# A minibinder for bacterial 3-isopropylmalate dehydratase

Target, bacterial 3-isopropylmalate dehydratase: MSDIVKITKVRGTAVPIRGNDIDTDRIIPARYLKEATFARMGDYPFFDERFDASKKKKDHPFNDPEYKGASILFVNKNFGCGSSREHAPQALYRFGIQAIVGESFAAIFAGNCTMMGLPTVVVGAKEIAQLMKSVEDNPRTEYIVDLESKTISFGSQKMAIELPETYRTALTKGFWDSTALLRSNLNEVKKTAAKLPYMTGFTRS

Starting minibinder: MSEEEPEKLRKDFDEAAVDIKKIAARKTNESYFLALVLFSMYIQAYGDAYDETGHPVFKELEKRAEAEKNAVYEEALKQ

Folding the sequences together gives this model.
């Protein structure tokens, strides 16, 4: 009964990552997909941009002490494109990101974020430019992403955000958690999952 | 893998996709999200099978499952 987690609001400081078409290989290098445990996953976001070959820090917002503790990520267009892998959302979440605000997201990435309780919300180009300038001018600014009112607010400012209603209701009503969702739909899951390669005996002949 | 096994895998996915799309056709936020989760399970399973075997049928089916998931997502977006 009390294991439903509703996600209605995310409050925190933010970190900006500028640029369009930031793909999942940039978010988490493919070589970490096999080795990474979930415990270490938070070390890897943007690793090849954050560290040189000698493991010394490069100039990157995720290394910048002014943004330390940020729970909101500001991005541009088509963030999370490329692979359908869930490791990129997991890496960002384990680093400390609890919401992502951008101009647009790759559809599979947005879905994977939602399935782990990580909102991806859309604003226009003018709005994200204002948000990025705001956080760059004052890294301690606090933002509130509110999924019930569909706004992001900071100081006296308020902007509309958008996301698919399917995702918004999954987050706000708590059925984003796939374990709980699958348990409450067990008969249909058994029927539709019966054709998975593991269920037909493919890999265990 | 015998030549008959890829065709069985394609038929199996075709049947599963029909059933998952029937779930999405209920047009509620929960039914859309359930359909998205179910296609994600197929994407993961085919990706794992491709990583394990290298057989191109699994990459093919992974791509088909991704396309089906995107179609459900686009339909849900119209809500």

All structures and effects on binding were computed, and none was tested by experiment.

## The surface around target Met115

The first mutant carried Ser40Asn, in the binder's second helix, where serine had rested against target Met115. The edit was predicted to improve binding. Asparagine kept that contact, while binder Gln44 gained a hydrogen bond to the backbone of target Ser84 and binder Asp48 a salt bridge to target Arg85. The benefit may therefore have been indirect, through a better seating of the helix. This mutant became the parent, the best design so far and the basis for further edits.

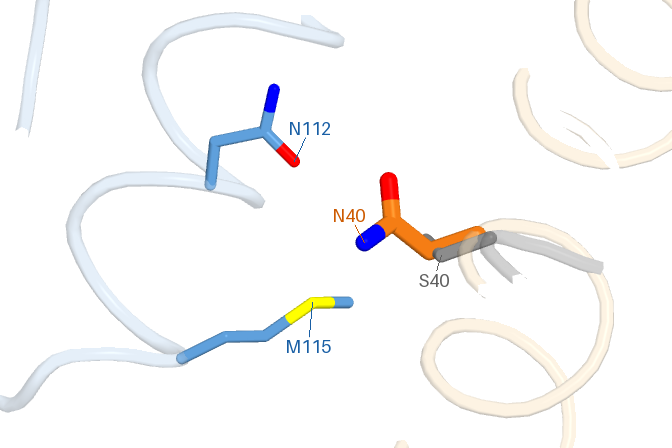
Ser40Asn near target Asn112 and Met115, with the old side chain gray, the new one orange and target residues blue. Here and below, any dashes link polar atoms that lie close in one sampled model; the description keeps to bonds found in a majority of the models.

Phe33Trp enlarged a second-helix residue that lay in a pocket formed by target Thr114, Met115, Thr166, Tyr167, Ala170, Phe175, Trp176 and Leu181. The mutant was predicted to bind more loosely than the parent and was dropped. Tryptophan added a hydrogen bond to the backbone of target Phe175, but both it and binder Glu30 lost contact with target Leu181. The larger ring may have fitted the pocket less well.

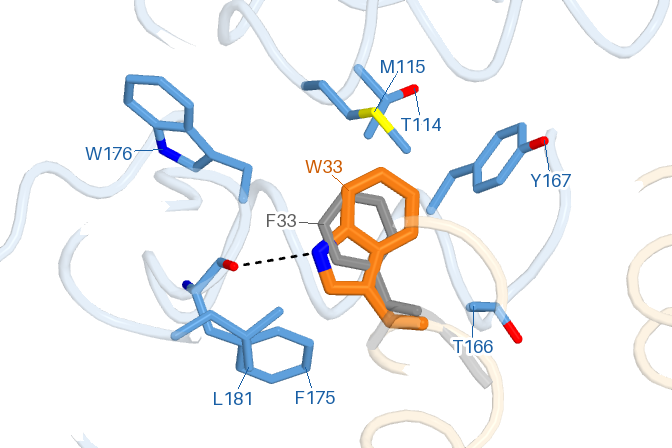
Phe33Trp among target Met115, Tyr167, Phe175, Trp176 and Leu181.

## The target's Arg85 loop

Gly47Glu, in the second helix, was paired with Asn70Tyr, in the third. The glycine had only grazed target Arg85, and the asparagine had lain against target Ile108. With both edits in the binder, predicted affinity fell, and neither was kept. Glu47 formed a salt bridge with target Arg85, and Tyr70 shifted to target Ala107. Binder Asn29 and Gln44, however, lost their hydrogen bonds to the target backbone, a cost that may have outweighed the new charge pair.

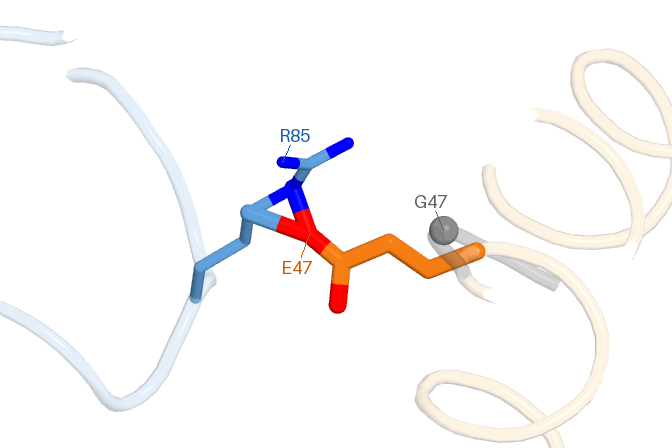
Gly47Glu beside target Arg85.

## Aromatic side chains of the second helix

The next mutant combined Phe33Trp, in the pocket, with Tyr42Met. The tyrosine had leaned on target Lys195 and Leu196 and hydrogen-bonded to the backbone there and at Thr192. Modeled binding strength seemed lower than for the parent, which was retained. Tryptophan again bonded to the backbone of target Phe175, this time keeping Leu181, while methionine touched only target Leu196. Since Phe33Trp had been unfavorable alone, the methionine's share of the loss was uncertain.

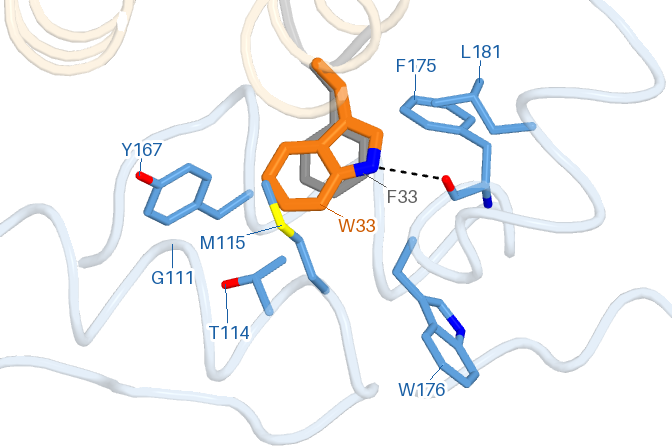
Phe33Trp in the double mutant, with target Gly111, Met115, Phe175 and Leu181.

Tyr32Trp and Phe33Leu altered two neighbors, the first of which had rested on target Thr166 while the second filled the pocket. Together they were expected to impair binding, and both were discarded. Trp32 scarcely reached target Thr166, and Leu33 met only target Ala170 and Phe175. Leucine is hydrophobic but lacks the broad face of a ring, so an underfilled pocket was a plausible cause, although neither edit was tested alone.

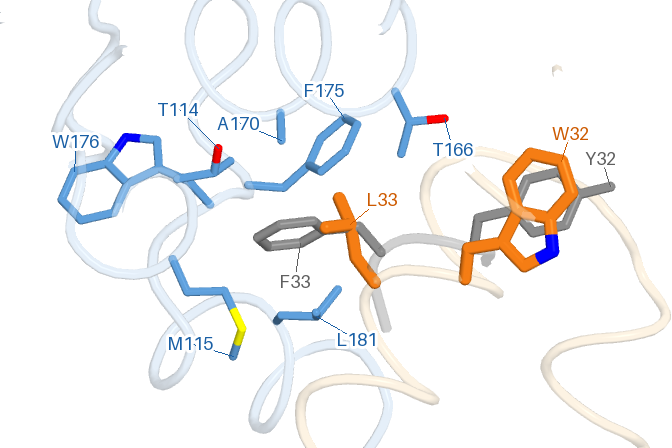
Phe33Leu and Tyr32Trp with target Thr166, Ala170, Phe175 and Trp176.

Tyr42Phe removed the hydroxyl that had bonded to the target backbone at Thr192, Lys195 and Leu196. It came with Glu62Leu, at a third-helix position on the fringe of target Ser84 and Arg85. This mutant was modeled as tighter than the parent and replaced it. Phe42 lay against all three of tyrosine's partners without hydrogen bonds, while Leu62 only brushed target Ser84. Binder Leu34 and Leu38 also gained contacts with target Val189 and Leu182, respectively. Closer nonpolar packing may have repaid the lost bonds, but the credit belonged to the pair.

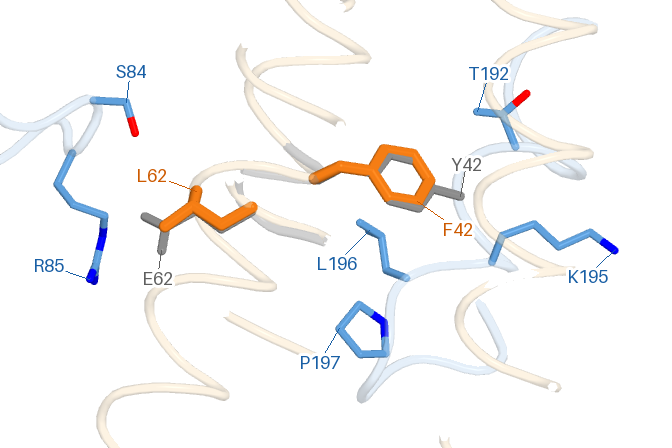
Tyr42Phe and Glu62Leu with target Ser84, Arg85, Thr192, Lys195 and Leu196.

## The flanking first and third helices

Tyr73Phe took the hydroxyl from a third-helix ring that had touched target Ala107, Pro164 and Tyr167. When it was put into the binder, computed affinity fell, so tyrosine stayed. The new ring kept target Tyr167 but exchanged the other two for Ile108, Gly111 and Met115. Binder Asn29 lost a hydrogen bond to target Thr166, and binder Phe33 lost contact with the same residue. The less polar ring may have settled differently and disturbed the pocket's rim.

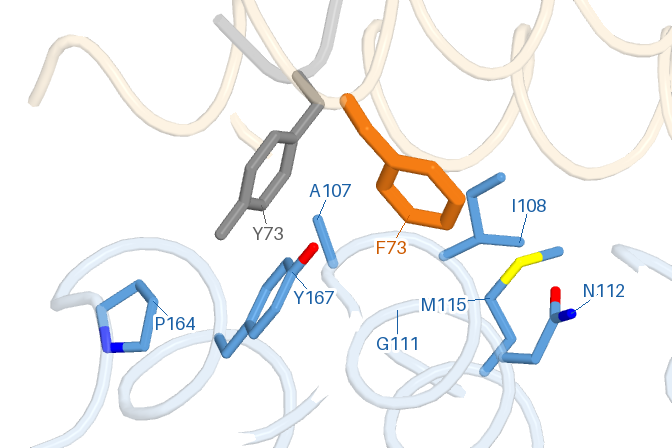
Tyr73Phe among target Ala107, Ile108, Met115, Pro164 and Tyr167.

Asp12Gly removed a first-helix side chain that had formed a salt bridge with target Lys195. Predicted binding strength seemed level with the parent, and the edit was not adopted. Glycine hardly reached the lysine, suggesting that the bridge had been worth little, as is common where water competes for both charges.

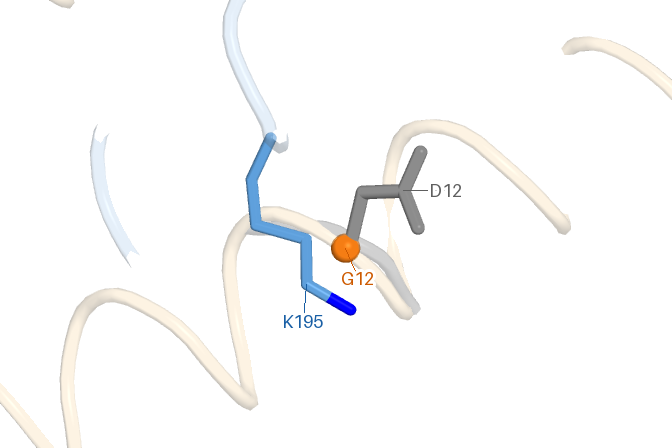
Asp12Gly beside target Lys195.

Pro6Val, at a first-helix position with no lasting target contact, accompanied Lys69Trp, in the third helix, where lysine had hydrogen-bonded to target Asn112. The pair was predicted to improve binding by a large margin, and this mutant became the parent. Trp69 lay against target Ala107 and Ile108, whereas Val6 made no stable contact. Covering that nonpolar patch with a broad indole ring was the likeliest explanation, although an effect of valine on the binder's own helix could not be excluded.

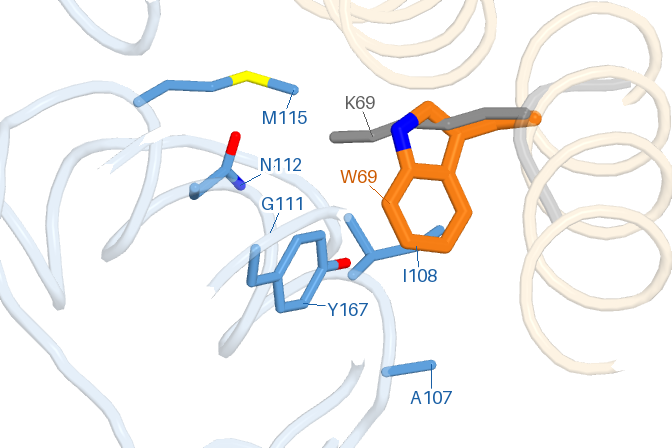
Lys69Trp with target Ala107, Ile108 and Asn112.

## Polar edges of the interface

Glu52Gln neutralized a second-helix residue that had no persistent partner on the target. The mutant was indistinguishable from the parent in computed binding and was set aside. Glutamine found no partner either, so the charge here appeared unimportant.

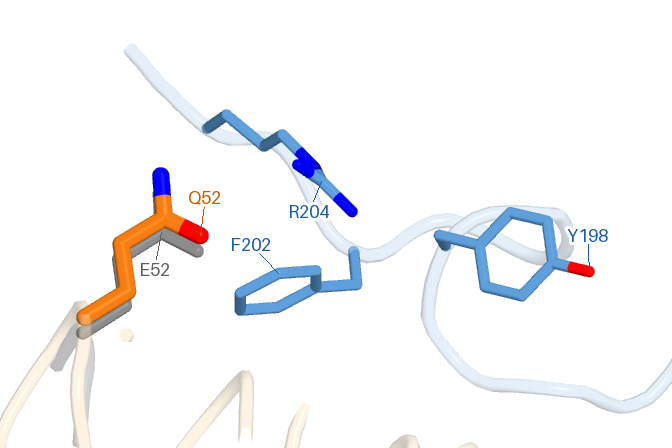
Glu52Gln with target Tyr198, Phe202 and Arg204.

Asn29Asp and Met41Arg placed two charges on the second helix. The asparagine had touched target Thr166 and Thr169, bonding to both the side chain and backbone of Thr166, and the methionine had rested on target Leu196. With these edits, expected affinity held, and the parent was kept. Asp29 hydrogen-bonded to both threonines but lost the backbone bond. Arg41 turned to target Leu182 and bonded to target Ser178 and Thr179. The new interactions may have roughly balanced those given up.

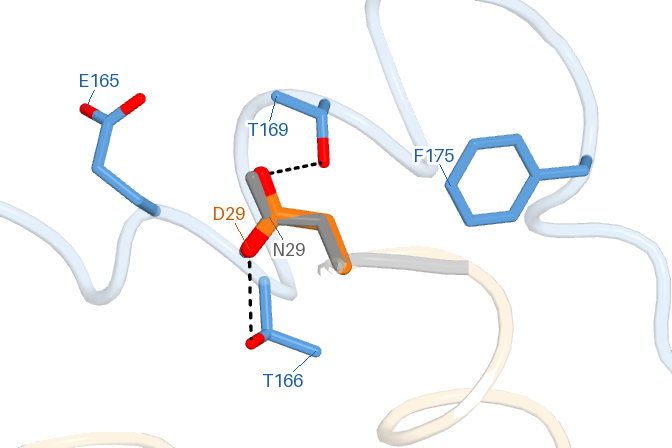
Asn29Asp near target Glu165, Thr166, Thr169 and Phe175.

Glu15Asp and Arg26Asn shortened two first-helix residues that had formed salt bridges with target Lys195 and Glu188, respectively. Modeled binding strength seemed level with the parent, and neither edit was carried forward. Asp15 still touched the lysine, but both bridges were gone, which again suggested that this helix's charge pairs contributed little.

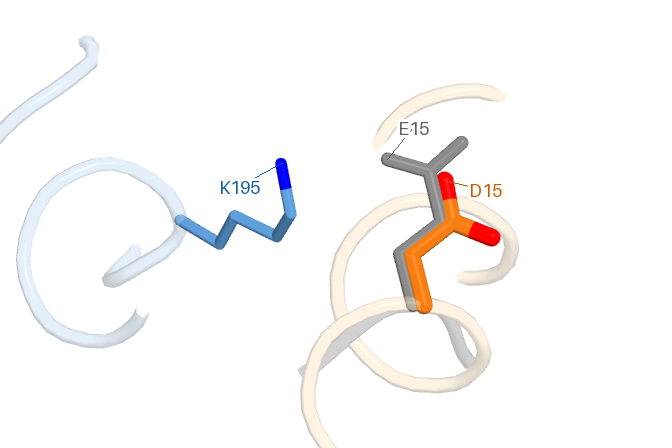
Glu15Asp beside target Lys195.

Asp12Glu lengthened a side chain that, in this parent, touched target Lys195 without a salt bridge. The edit was predicted to make no difference to binding and was not kept. Glutamate made the same contact, consistent with a tolerant position that had also accepted glycine.

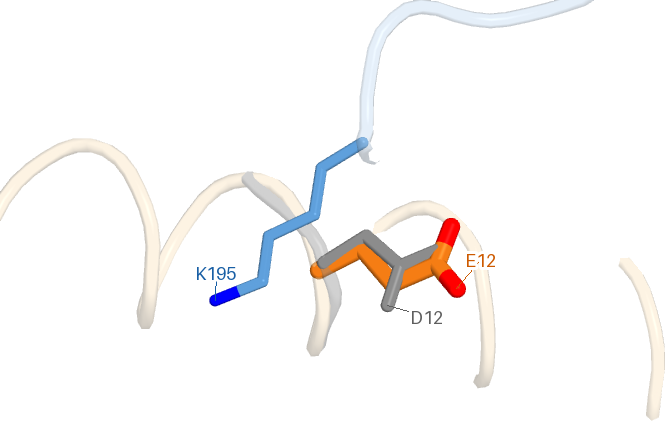
Asp12Glu beside target Lys195.

Gly47Ser added a small side chain where the binder's backbone had hydrogen-bonded to target Arg85. The mutant was expected to bind about as tightly as the parent, which stayed in place. Serine lay against the arginine without that bond, while binder Asp48 lost its bridge to the same residue and binder Ile43 left target Ser84. This target loop apparently tolerated some rearrangement of its contacts.

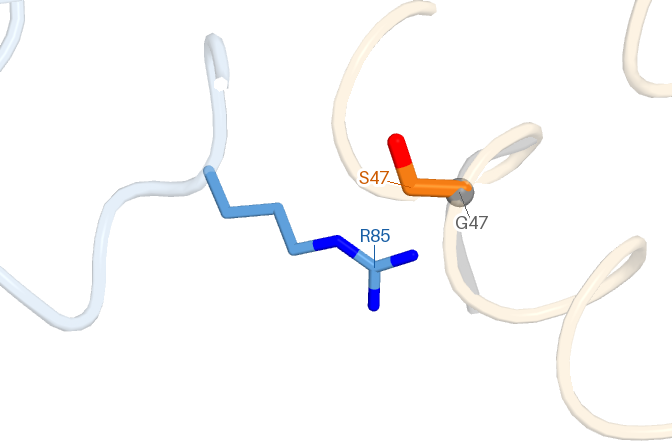
Gly47Ser beside target Arg85.

## The pocket and its rim at target Thr166

Arg26Gly removed the binder's salt-bridge partner for target Glu188, and Phe33Ile replaced the ring in the pocket. When both entered the binder, predicted affinity fell, and the mutant was dropped. Gly26 had no stable contact, and Ile33 no longer reached target Thr114, Met115, Trp176 or Leu181. Because the bridge had been lost before without evident cost, poor pocket filling was the likelier cause, though glycine might also have destabilized the first helix.

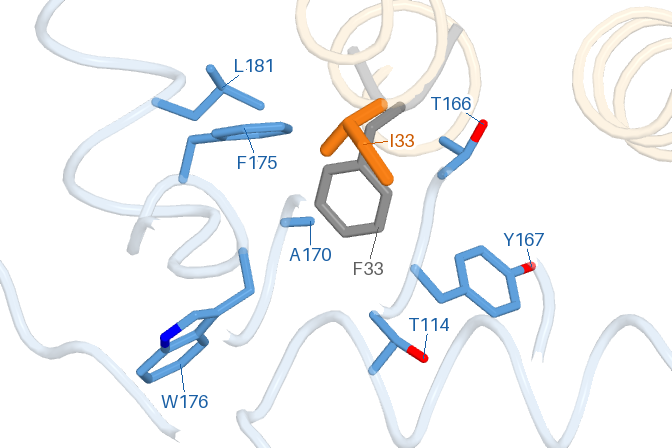
Phe33Ile among target Thr166, Tyr167, Ala170, Phe175 and Trp176.

Asn29His changed the binder residue that had touched target Thr169 and hydrogen-bonded to target Thr166. Computed binding strength seemed level with the parent, so asparagine remained. Histidine preserved the bonds to both the side chain and backbone of Thr166 and added a contact with target Glu165. Its ring, able to donate and accept hydrogen bonds, presumably stood in for the amide.

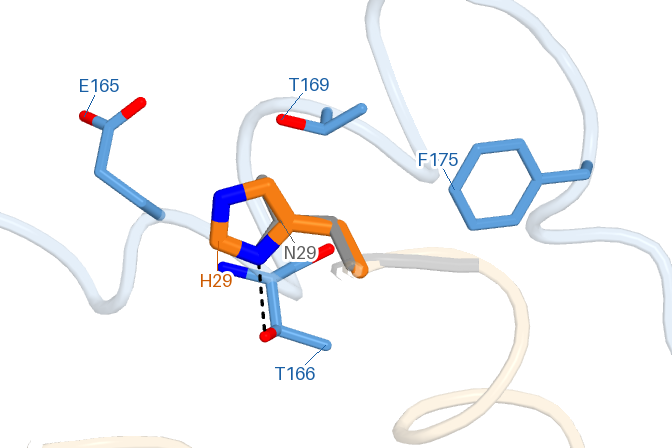
Asn29His near target Glu165, Thr166 and Thr169.

Asn29Pro replaced that same hydrogen-bonding residue, together with Leu36Met at a second-helix position that had only skimmed target Met115, Thr166 and Tyr167. The edits were predicted to impair binding and were discarded. Met36 made fuller contact with target Thr166 and Tyr167, but Pro29 held Thr166 only through its own backbone, and binder Phe33 lost contact with that threonine. The missing polar side chain may have loosened the rim, although the two edits were not separated.

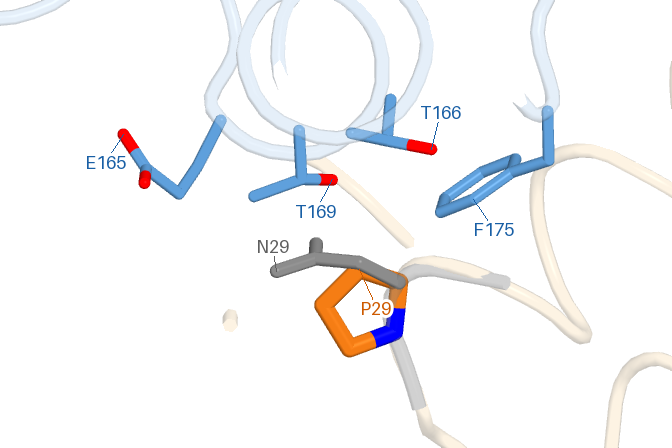
Asn29Pro near target Glu165, Thr166 and Thr169.

## The interface as a whole

The best design carried Pro6Val, Ser40Asn, Tyr42Phe, Glu62Leu and Lys69Trp. It was predicted to bind far better than the starting design, and its interface was modeled with confidence.

Final minibinder: MSEEEVEKLRKDFDEAAVDIKKIAARKTNESYFLALVLFNMFIQAYGDAYDETGHPVFKELLKRAEAEWNAVYEEALKQ

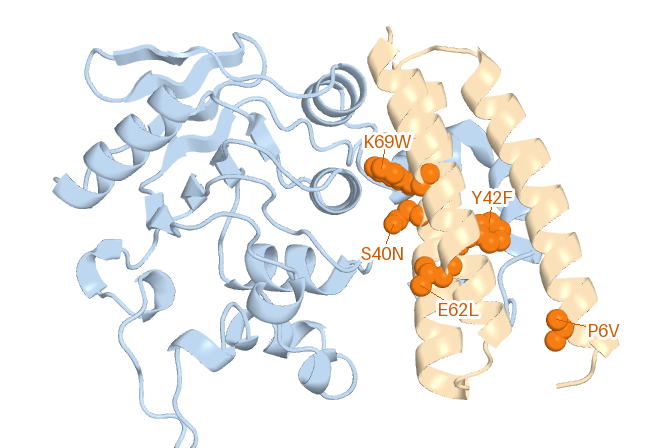
The final complex, with the target pale blue, the binder pale orange and side chains that differ from the start as orange spheres.

The predictions favored a binder built around well-fitted aromatic side chains. Phenylalanine suited binder position 33, in the pocket lined by target Met115, Tyr167, Phe175 and Trp176, and tyrosine suited position 73, beside target Pro164. Binder Phe42 against target Thr192, Lys195 and Leu196, and binder Trp69 over target Ala107 and Ile108, were also favored, though each arrived with a second edit.

Among the binder's polar residues, the models preferred asparagine to serine at position 40 and accepted asparagine, histidine or, in a double mutant, aspartate at position 29, all of which hydrogen-bonded to target Thr166. Salt bridges from binder positions 12, 15 and 26 appeared dispensable in the combinations tried. The predictions argued against enlarging or shrinking binder Phe33, removing the hydroxyl of binder Tyr73, and gaining new contacts at the expense of the grip on target Thr166.